Interviewer: The target is a GntR C-terminal domain-containing protein from Nocardioidaceae, possibly just one domain of it: MTPTRLIDDLNVLHASFVEGVNRAAGDGDLARAVELARQYDLEATRMVAEREGKAHLLPLRTRTAA

The starting binder is an antibody Fv: VH: EVQLVESGGGLVKPGGSLRLSCAASGFFFQITTMHWVRQTPEKRLEWVATITSVGGTTYFPDSVKGRFTISRDNAKNSLYLQMNSLRAEDTAVYYCARESYSYSSGGGIGVDVWGQGTTVTVSS VL: DIVMTQTPLSLSVTPGQPASISCKSSQRLVHSNGKNYLNWYLQKPGQSPQLLIYYASNRASGVPDRFSGSGSGTDFTLKISRVEAEDVGVYYCMQSLEYPITFGGGTKVEIK

Where is the site?

Designer: It covers a helical surface, including the target's Leu13, Phe17, Gln39, Glu43, Arg46 and Glu50, and a loop from Leu58 to Arg63. All structures and outcomes here are computer predictions, not measurements. Numbering runs sequentially along each chain. Binder residues carry VH or VL; the others are the target's.

Interviewer: How does VL E98L, in CDR-L3, fare?

Designer: It ranks worse than the start. An acid becomes hydrophobic, but neither version is placed reliably on the target, so contacts cannot say why.

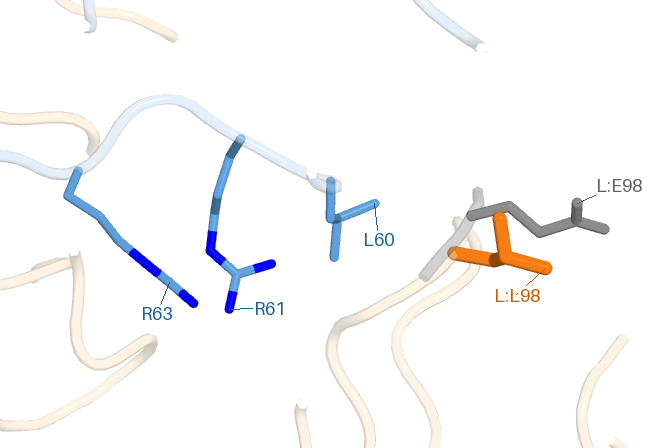
VL E98L with target Leu60, Arg61 and Arg63; in close-ups the old side chain is gray, the new one orange and target residues blue. Dashes in these pictures mark polar contacts in a single prediction; the text follows the consensus of the predictions, so the two can differ.

Interviewer: What about VH V54Y in CDR-H2 with VL Y99L in CDR-L3?

Designer: This candidate is predicted to bind more weakly. One loop gains a ring and the other loses one, but without a dependable structure the cause stays open.

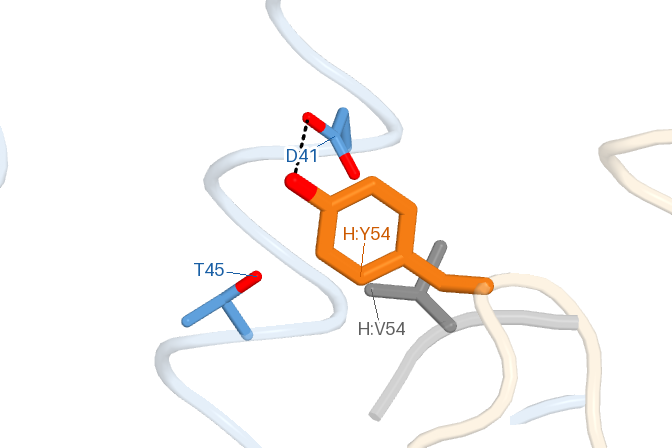
VH V54Y with target Asp41 and Thr45, the old binder laid onto the new pose.

Interviewer: And VH Q30G in CDR-H1 with VL E98D?

Designer: It ranks about the same. Removing an amide side chain and shortening an acid leaves the placement uncertain, and the start remains the working design.

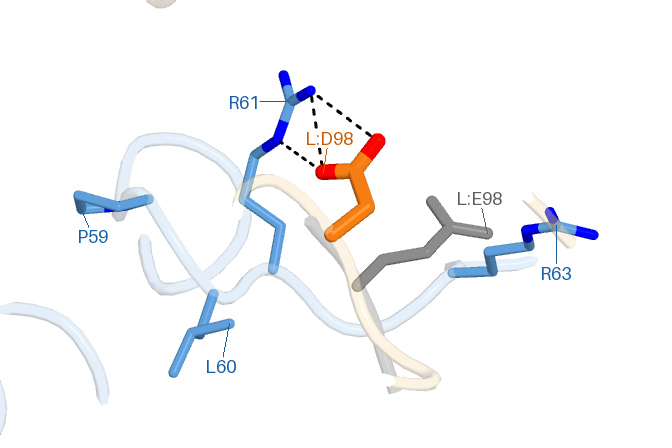
VL E98D with target Pro59, Leu60, Arg61 and Arg63.

Interviewer: What happens with VH I31L plus VL N33D, S96A and L97F?

Designer: This candidate ranks better and becomes the working design. A defined pose now appears. In CDR-H1, VH Leu31 nestles against Leu13, Phe17 and Gln39, and its backbone hydrogen-bonds to Gln39. In CDR-L3, VL Ala96 grazes Leu60 and VL Phe97 grazes Arg61, while VL Asp33 in CDR-L1 makes no lasting contact. Leucine plausibly suits the hydrophobic patch, but no single change can take the credit.

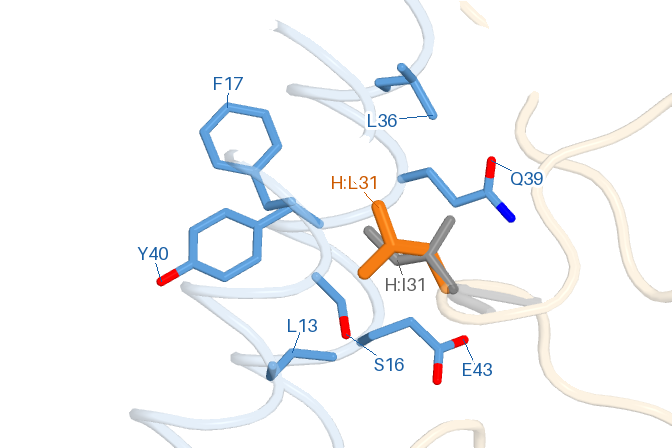
VH I31L with target residues including Leu13, Phe17 and Gln39.

Interviewer: How about VH S53Y with VL I101Q?

Designer: Predicted affinity is far lower, and the pose becomes unreliable. VH Ser53 in CDR-H2 holds Glu43 through backbone and side-chain hydrogen bonds, so tyrosine may be too bulky there. VL Ile101 in CDR-L3 has no consistent target contact at this stage, though its replacement could also matter.

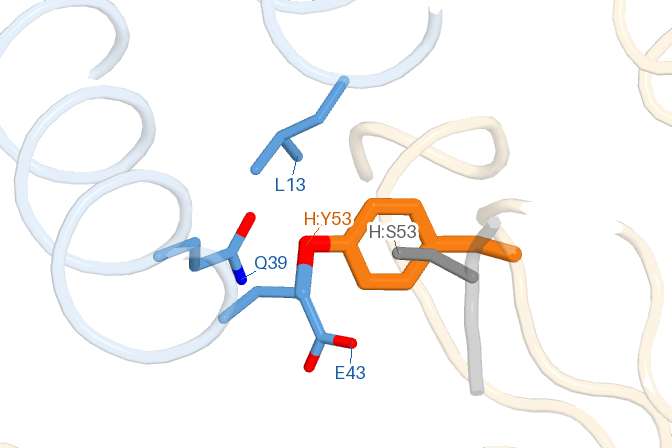
VH S53Y with target Leu13, Gln39 and Glu43.

Interviewer: What does VH F28R do in CDR-H1?

Designer: It is predicted to destabilize the complex greatly. The phenylalanine lies against Ser16, Glu19, Gly20 and Leu36, and with arginine no clear pose remains. A flat ring probably covers the helix surface at Gly20 in a way a flexible, charged chain cannot.

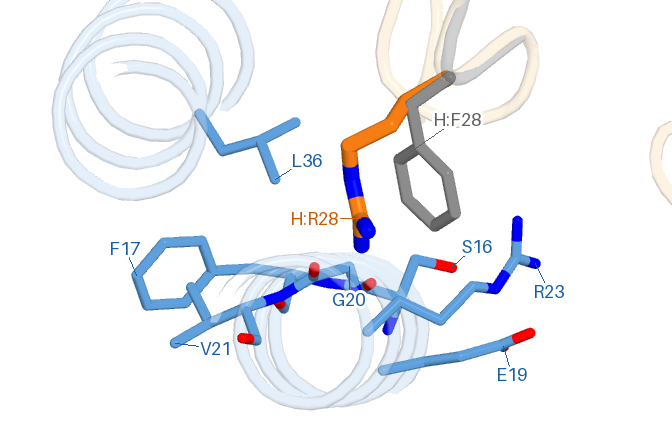
VH F28R with target Ser16, Glu19, Gly20 and Leu36, the variant laid onto the earlier pose.

Interviewer: And VH S53A with VH I109Y?

Designer: The pair is predicted to bind more tightly, and both are carried forward. VH Ala53 gives up the hydroxyl's hydrogen bond but keeps its backbone bond and packing with Glu43. In CDR-H3, where isoleucine makes no stable contact, VH Tyr109 reaches Leu42, Arg46, Pro59 and Leu60. VH Ser102 also gains a hydrogen bond to Glu35. The ring bridging helix and loop is an appealing explanation, but the changes are not separated.

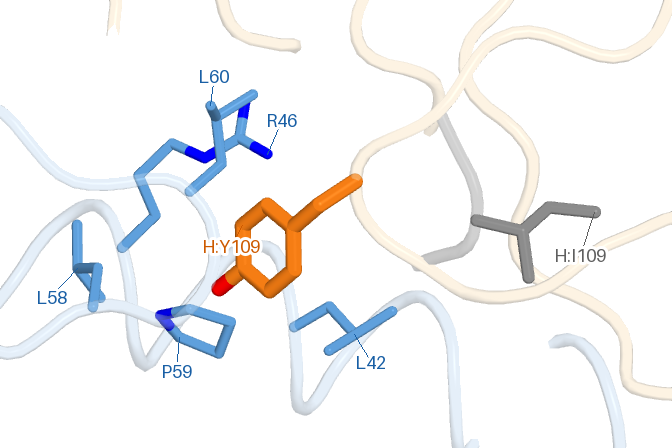
VH I109Y with target Leu42, Arg46, Pro59 and Leu60, the old binder laid onto the new pose.

Interviewer: Where does VH Y59D, in CDR-H2, rank?

Designer: Far worse. The tyrosine hydrogen-bonds to Glu50 and rests against it and Thr62, whereas aspartate only brushes Thr62. Elsewhere, VH Leu31 loses contact with Ser16, and the hydrogen bonds from VH Ala53 to Glu43 and VH Ser102 to Glu35 disappear. Lost packing and repulsion from Glu50 may unsettle the wider interface.

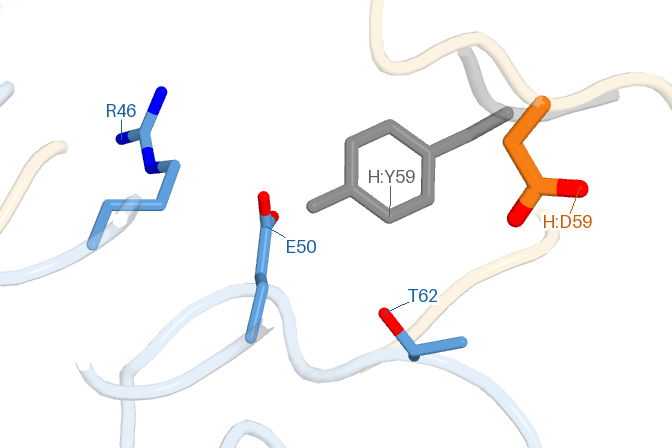
VH Y59D with target Arg46, Glu50 and Thr62.

Interviewer: What about VH T52Y, in the same loop?

Designer: It is computed to be favorable and joins the working design. Threonine only skims Glu43 and Arg46, while tyrosine packs against Arg46, and aromatic rings generally suit arginine. The neighbors adjust too: VH Thr57 gains a hydrogen bond to Glu50 as VH Tyr59 lets go of it, and VH Glu99 no longer sits close to the like-charged Glu43. Both the packing and the eased repulsion may contribute.

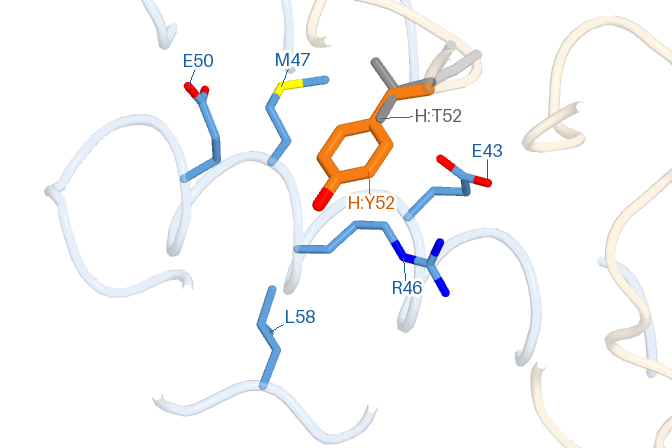
VH T52Y with target residues including Glu43, Arg46 and Glu50.

Interviewer: How does VH Y101N fare in CDR-H3?

Designer: Predicted affinity is lower. Tyrosine lies across Gln39, Leu42 and Glu43 and hydrogen-bonds to Glu43. Asparagine keeps only the Gln39 contact, apparently lacking the reach and surface for the rest.

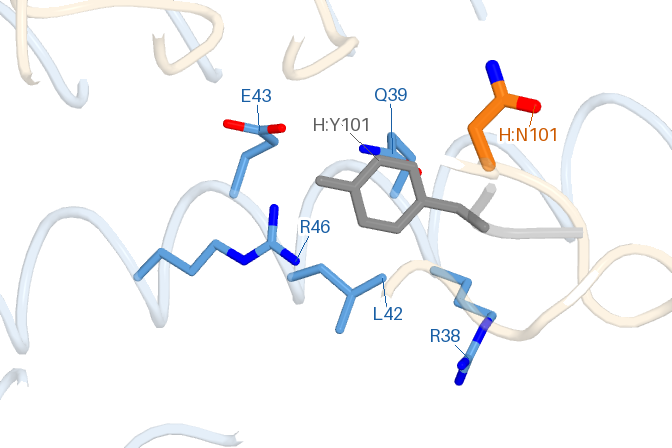
VH Y101N with target residues including Gln39, Leu42 and Glu43.

Interviewer: And VH G106S, further along that loop?

Designer: The ranking is essentially unchanged, so glycine stays. It has no regular target contact, and serine merely grazes Pro59, which seems to add little.

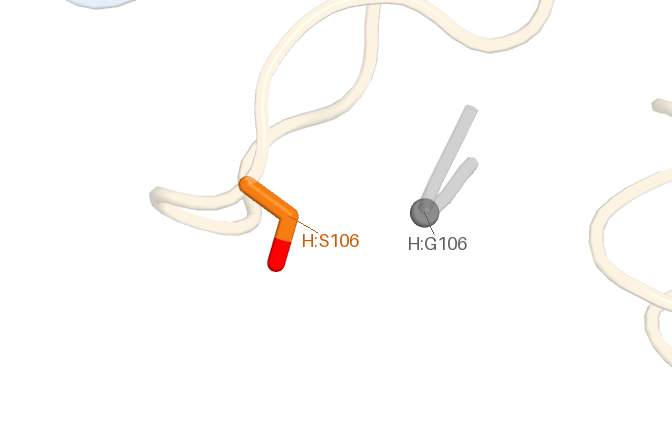
VH G106S, the old binder laid onto the new pose, with no target residue close enough to draw.

Interviewer: What comes of combining VH L31I, T33Y and Y109I with VL Y99W?

Designer: That candidate is predicted to bind far more weakly and has no trustworthy pose. All the replaced residues touch the target. VH Leu31 sits on the Leu13 and Phe17 patch, VH Thr33 in CDR-H1 hydrogen-bonds to Glu43 and Arg46, and VH Tyr109 meets Arg46 and Pro59. VL Tyr99 leans on Leu60 and pairs backbone to backbone with Arg61. Crowding by the larger rings or lost packing from the reversions could each be responsible.

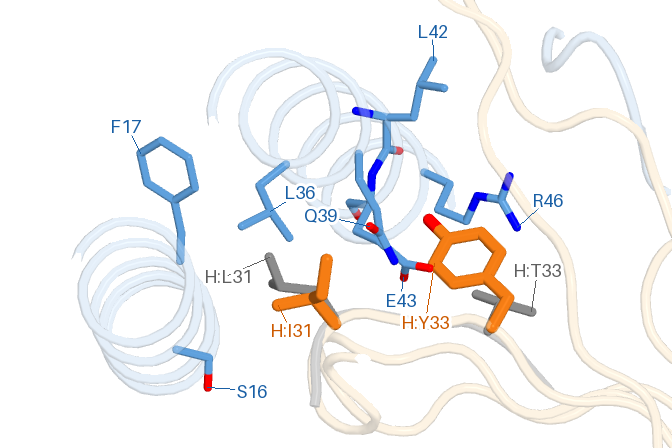
VH L31I and T33Y with target Phe17, Gln39, Glu43 and Arg46, the variant laid onto the earlier pose.

Interviewer: What about VH V111M?

Designer: It is computed to be roughly neutral and is not kept. Neither hydrophobic side chain engages the target consistently from this CDR-H3 position.

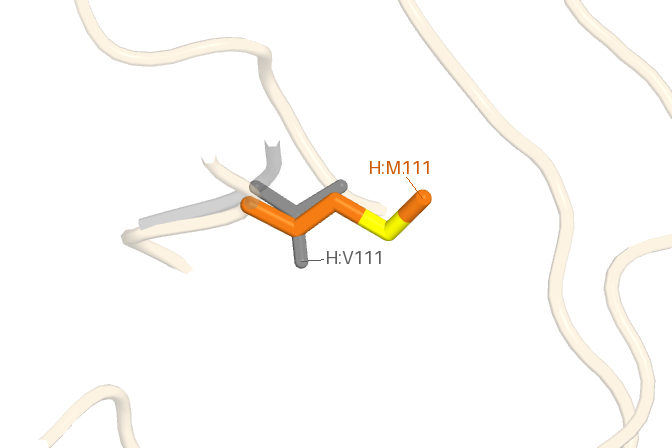
VH V111M, with no target residue close enough to draw.

Interviewer: And VH A53D?

Designer: It is computed to be strongly unfavorable, and the binder loses its defined placement. Alanine sits against Glu43 and bonds to it through the backbone, so aspartate would probably push one carboxylate against another. Taken with the serine and tyrosine candidates, this suggests a position for something small and uncharged.

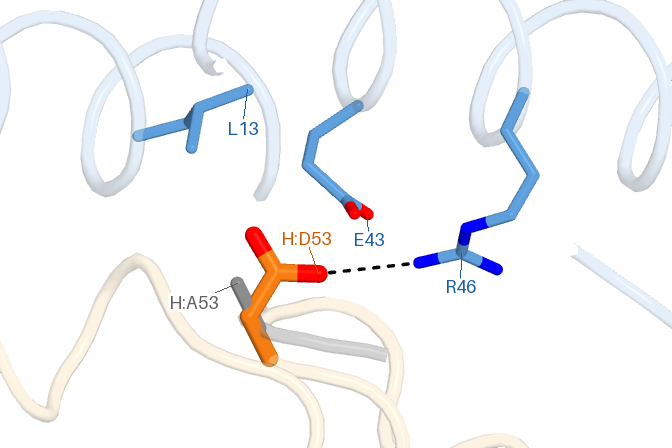
VH A53D with target Leu13, Glu43 and Arg46.

Interviewer: How does VH E99F with VL K35N compare?

Designer: Predicted affinity is about level, and the working design stands. In CDR-H3, the salt bridge from VH Glu99 to Arg46 gives way to phenylalanine packing against Arg46 and Leu60, while VH Thr57 loses its bond to Glu50. VL position 35, in CDR-L1, has no persistent contact either way. The gains and losses may cancel.

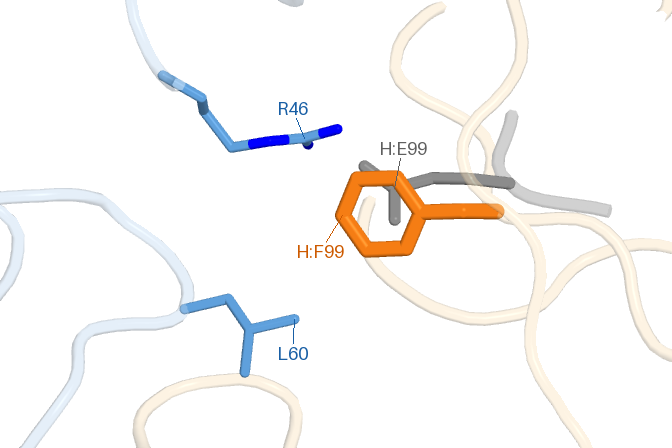
VH E99F with target Arg46 and Leu60.

Interviewer: What does VH G55N do in CDR-H2?

Designer: It ranks worse. Glycine lightly touches Asp9 and Arg51, asparagine holds no contact, and the Glu50 hydrogen bond passes from VH Thr57 back to VH Tyr59. These small shifts do not clearly explain the result; perhaps the turn needs glycine's backbone freedom.

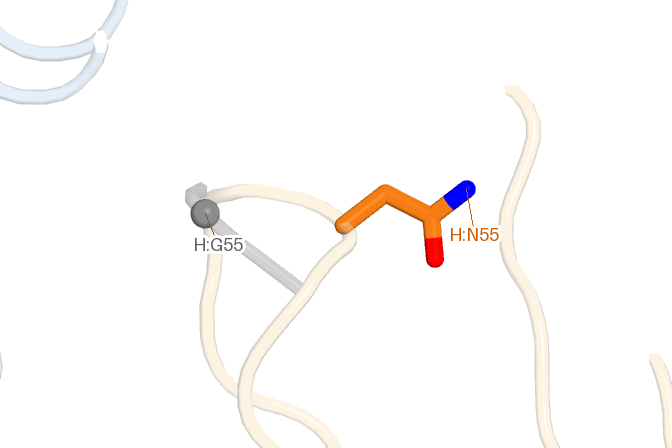
VH G55N, the old binder laid onto the new pose, with no target residue close enough to draw.

Interviewer: Which design is best overall?

Designer: The one carrying VH I31L, T52Y, S53A and I109Y with VL N33D, S96A and L97F: VH: EVQLVESGGGLVKPGGSLRLSCAASGFFFQLTTMHWVRQTPEKRLEWVATIYAVGGTTYFPDSVKGRFTISRDNAKNSLYLQMNSLRAEDTAVYYCARESYSYSSGGGYGVDVWGQGTTVTVSS VL: DIVMTQTPLSLSVTPGQPASISCKSSQRLVHSDGKNYLNWYLQKPGQSPQLLIYYASNRASGVPDRFSGSGSGTDFTLKISRVEAEDVGVYYCMQAFEYPITFGGGTKVEIK

It ranks far better than the start, with moderate confidence in its predicted interface.

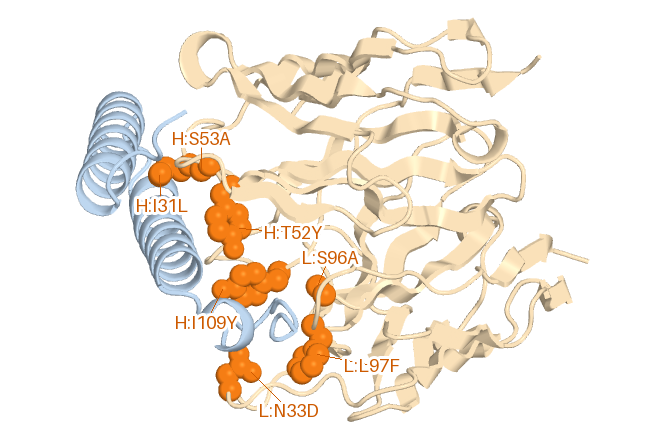
The whole final complex, target pale blue and binder pale orange, with side chains that differ from the start as orange spheres.

Interviewer: So what does this target want from a binder?

Designer: The predictions favor hydrophobic cover on the helices: a ring at VH 28 over Gly20 and Leu36, leucine at VH 31 against Leu13 and Phe17, and VH Val54 against Val12, Leu13 and Met47. Around Glu43 and Arg46, they favor small, uncharged hydrogen-bonding partners, VH Thr33 and the backbone of VH Ala53, flanked by tyrosines at VH 52, 101 and 109. VH Tyr59 rests on Thr62. Single changes support the rings at VH 28, 52, 59 and 101 most directly.

In the modelled complex, VL holds the target's loop. VL Phe97 and VL Tyr99 pair with the backbone of Arg61, and VL Glu98 forms salt bridges with Arg61 and Arg63, which argues for keeping an acid there.

The predictions disfavor acids at VH 53 and 59, near the target's glutamates, as well as arginine at VH 28, a short polar residue at VH 101 and asparagine in place of VH Gly55. Bulky rings at VH 33 and 53 also look risky, though that evidence comes only from combined changes.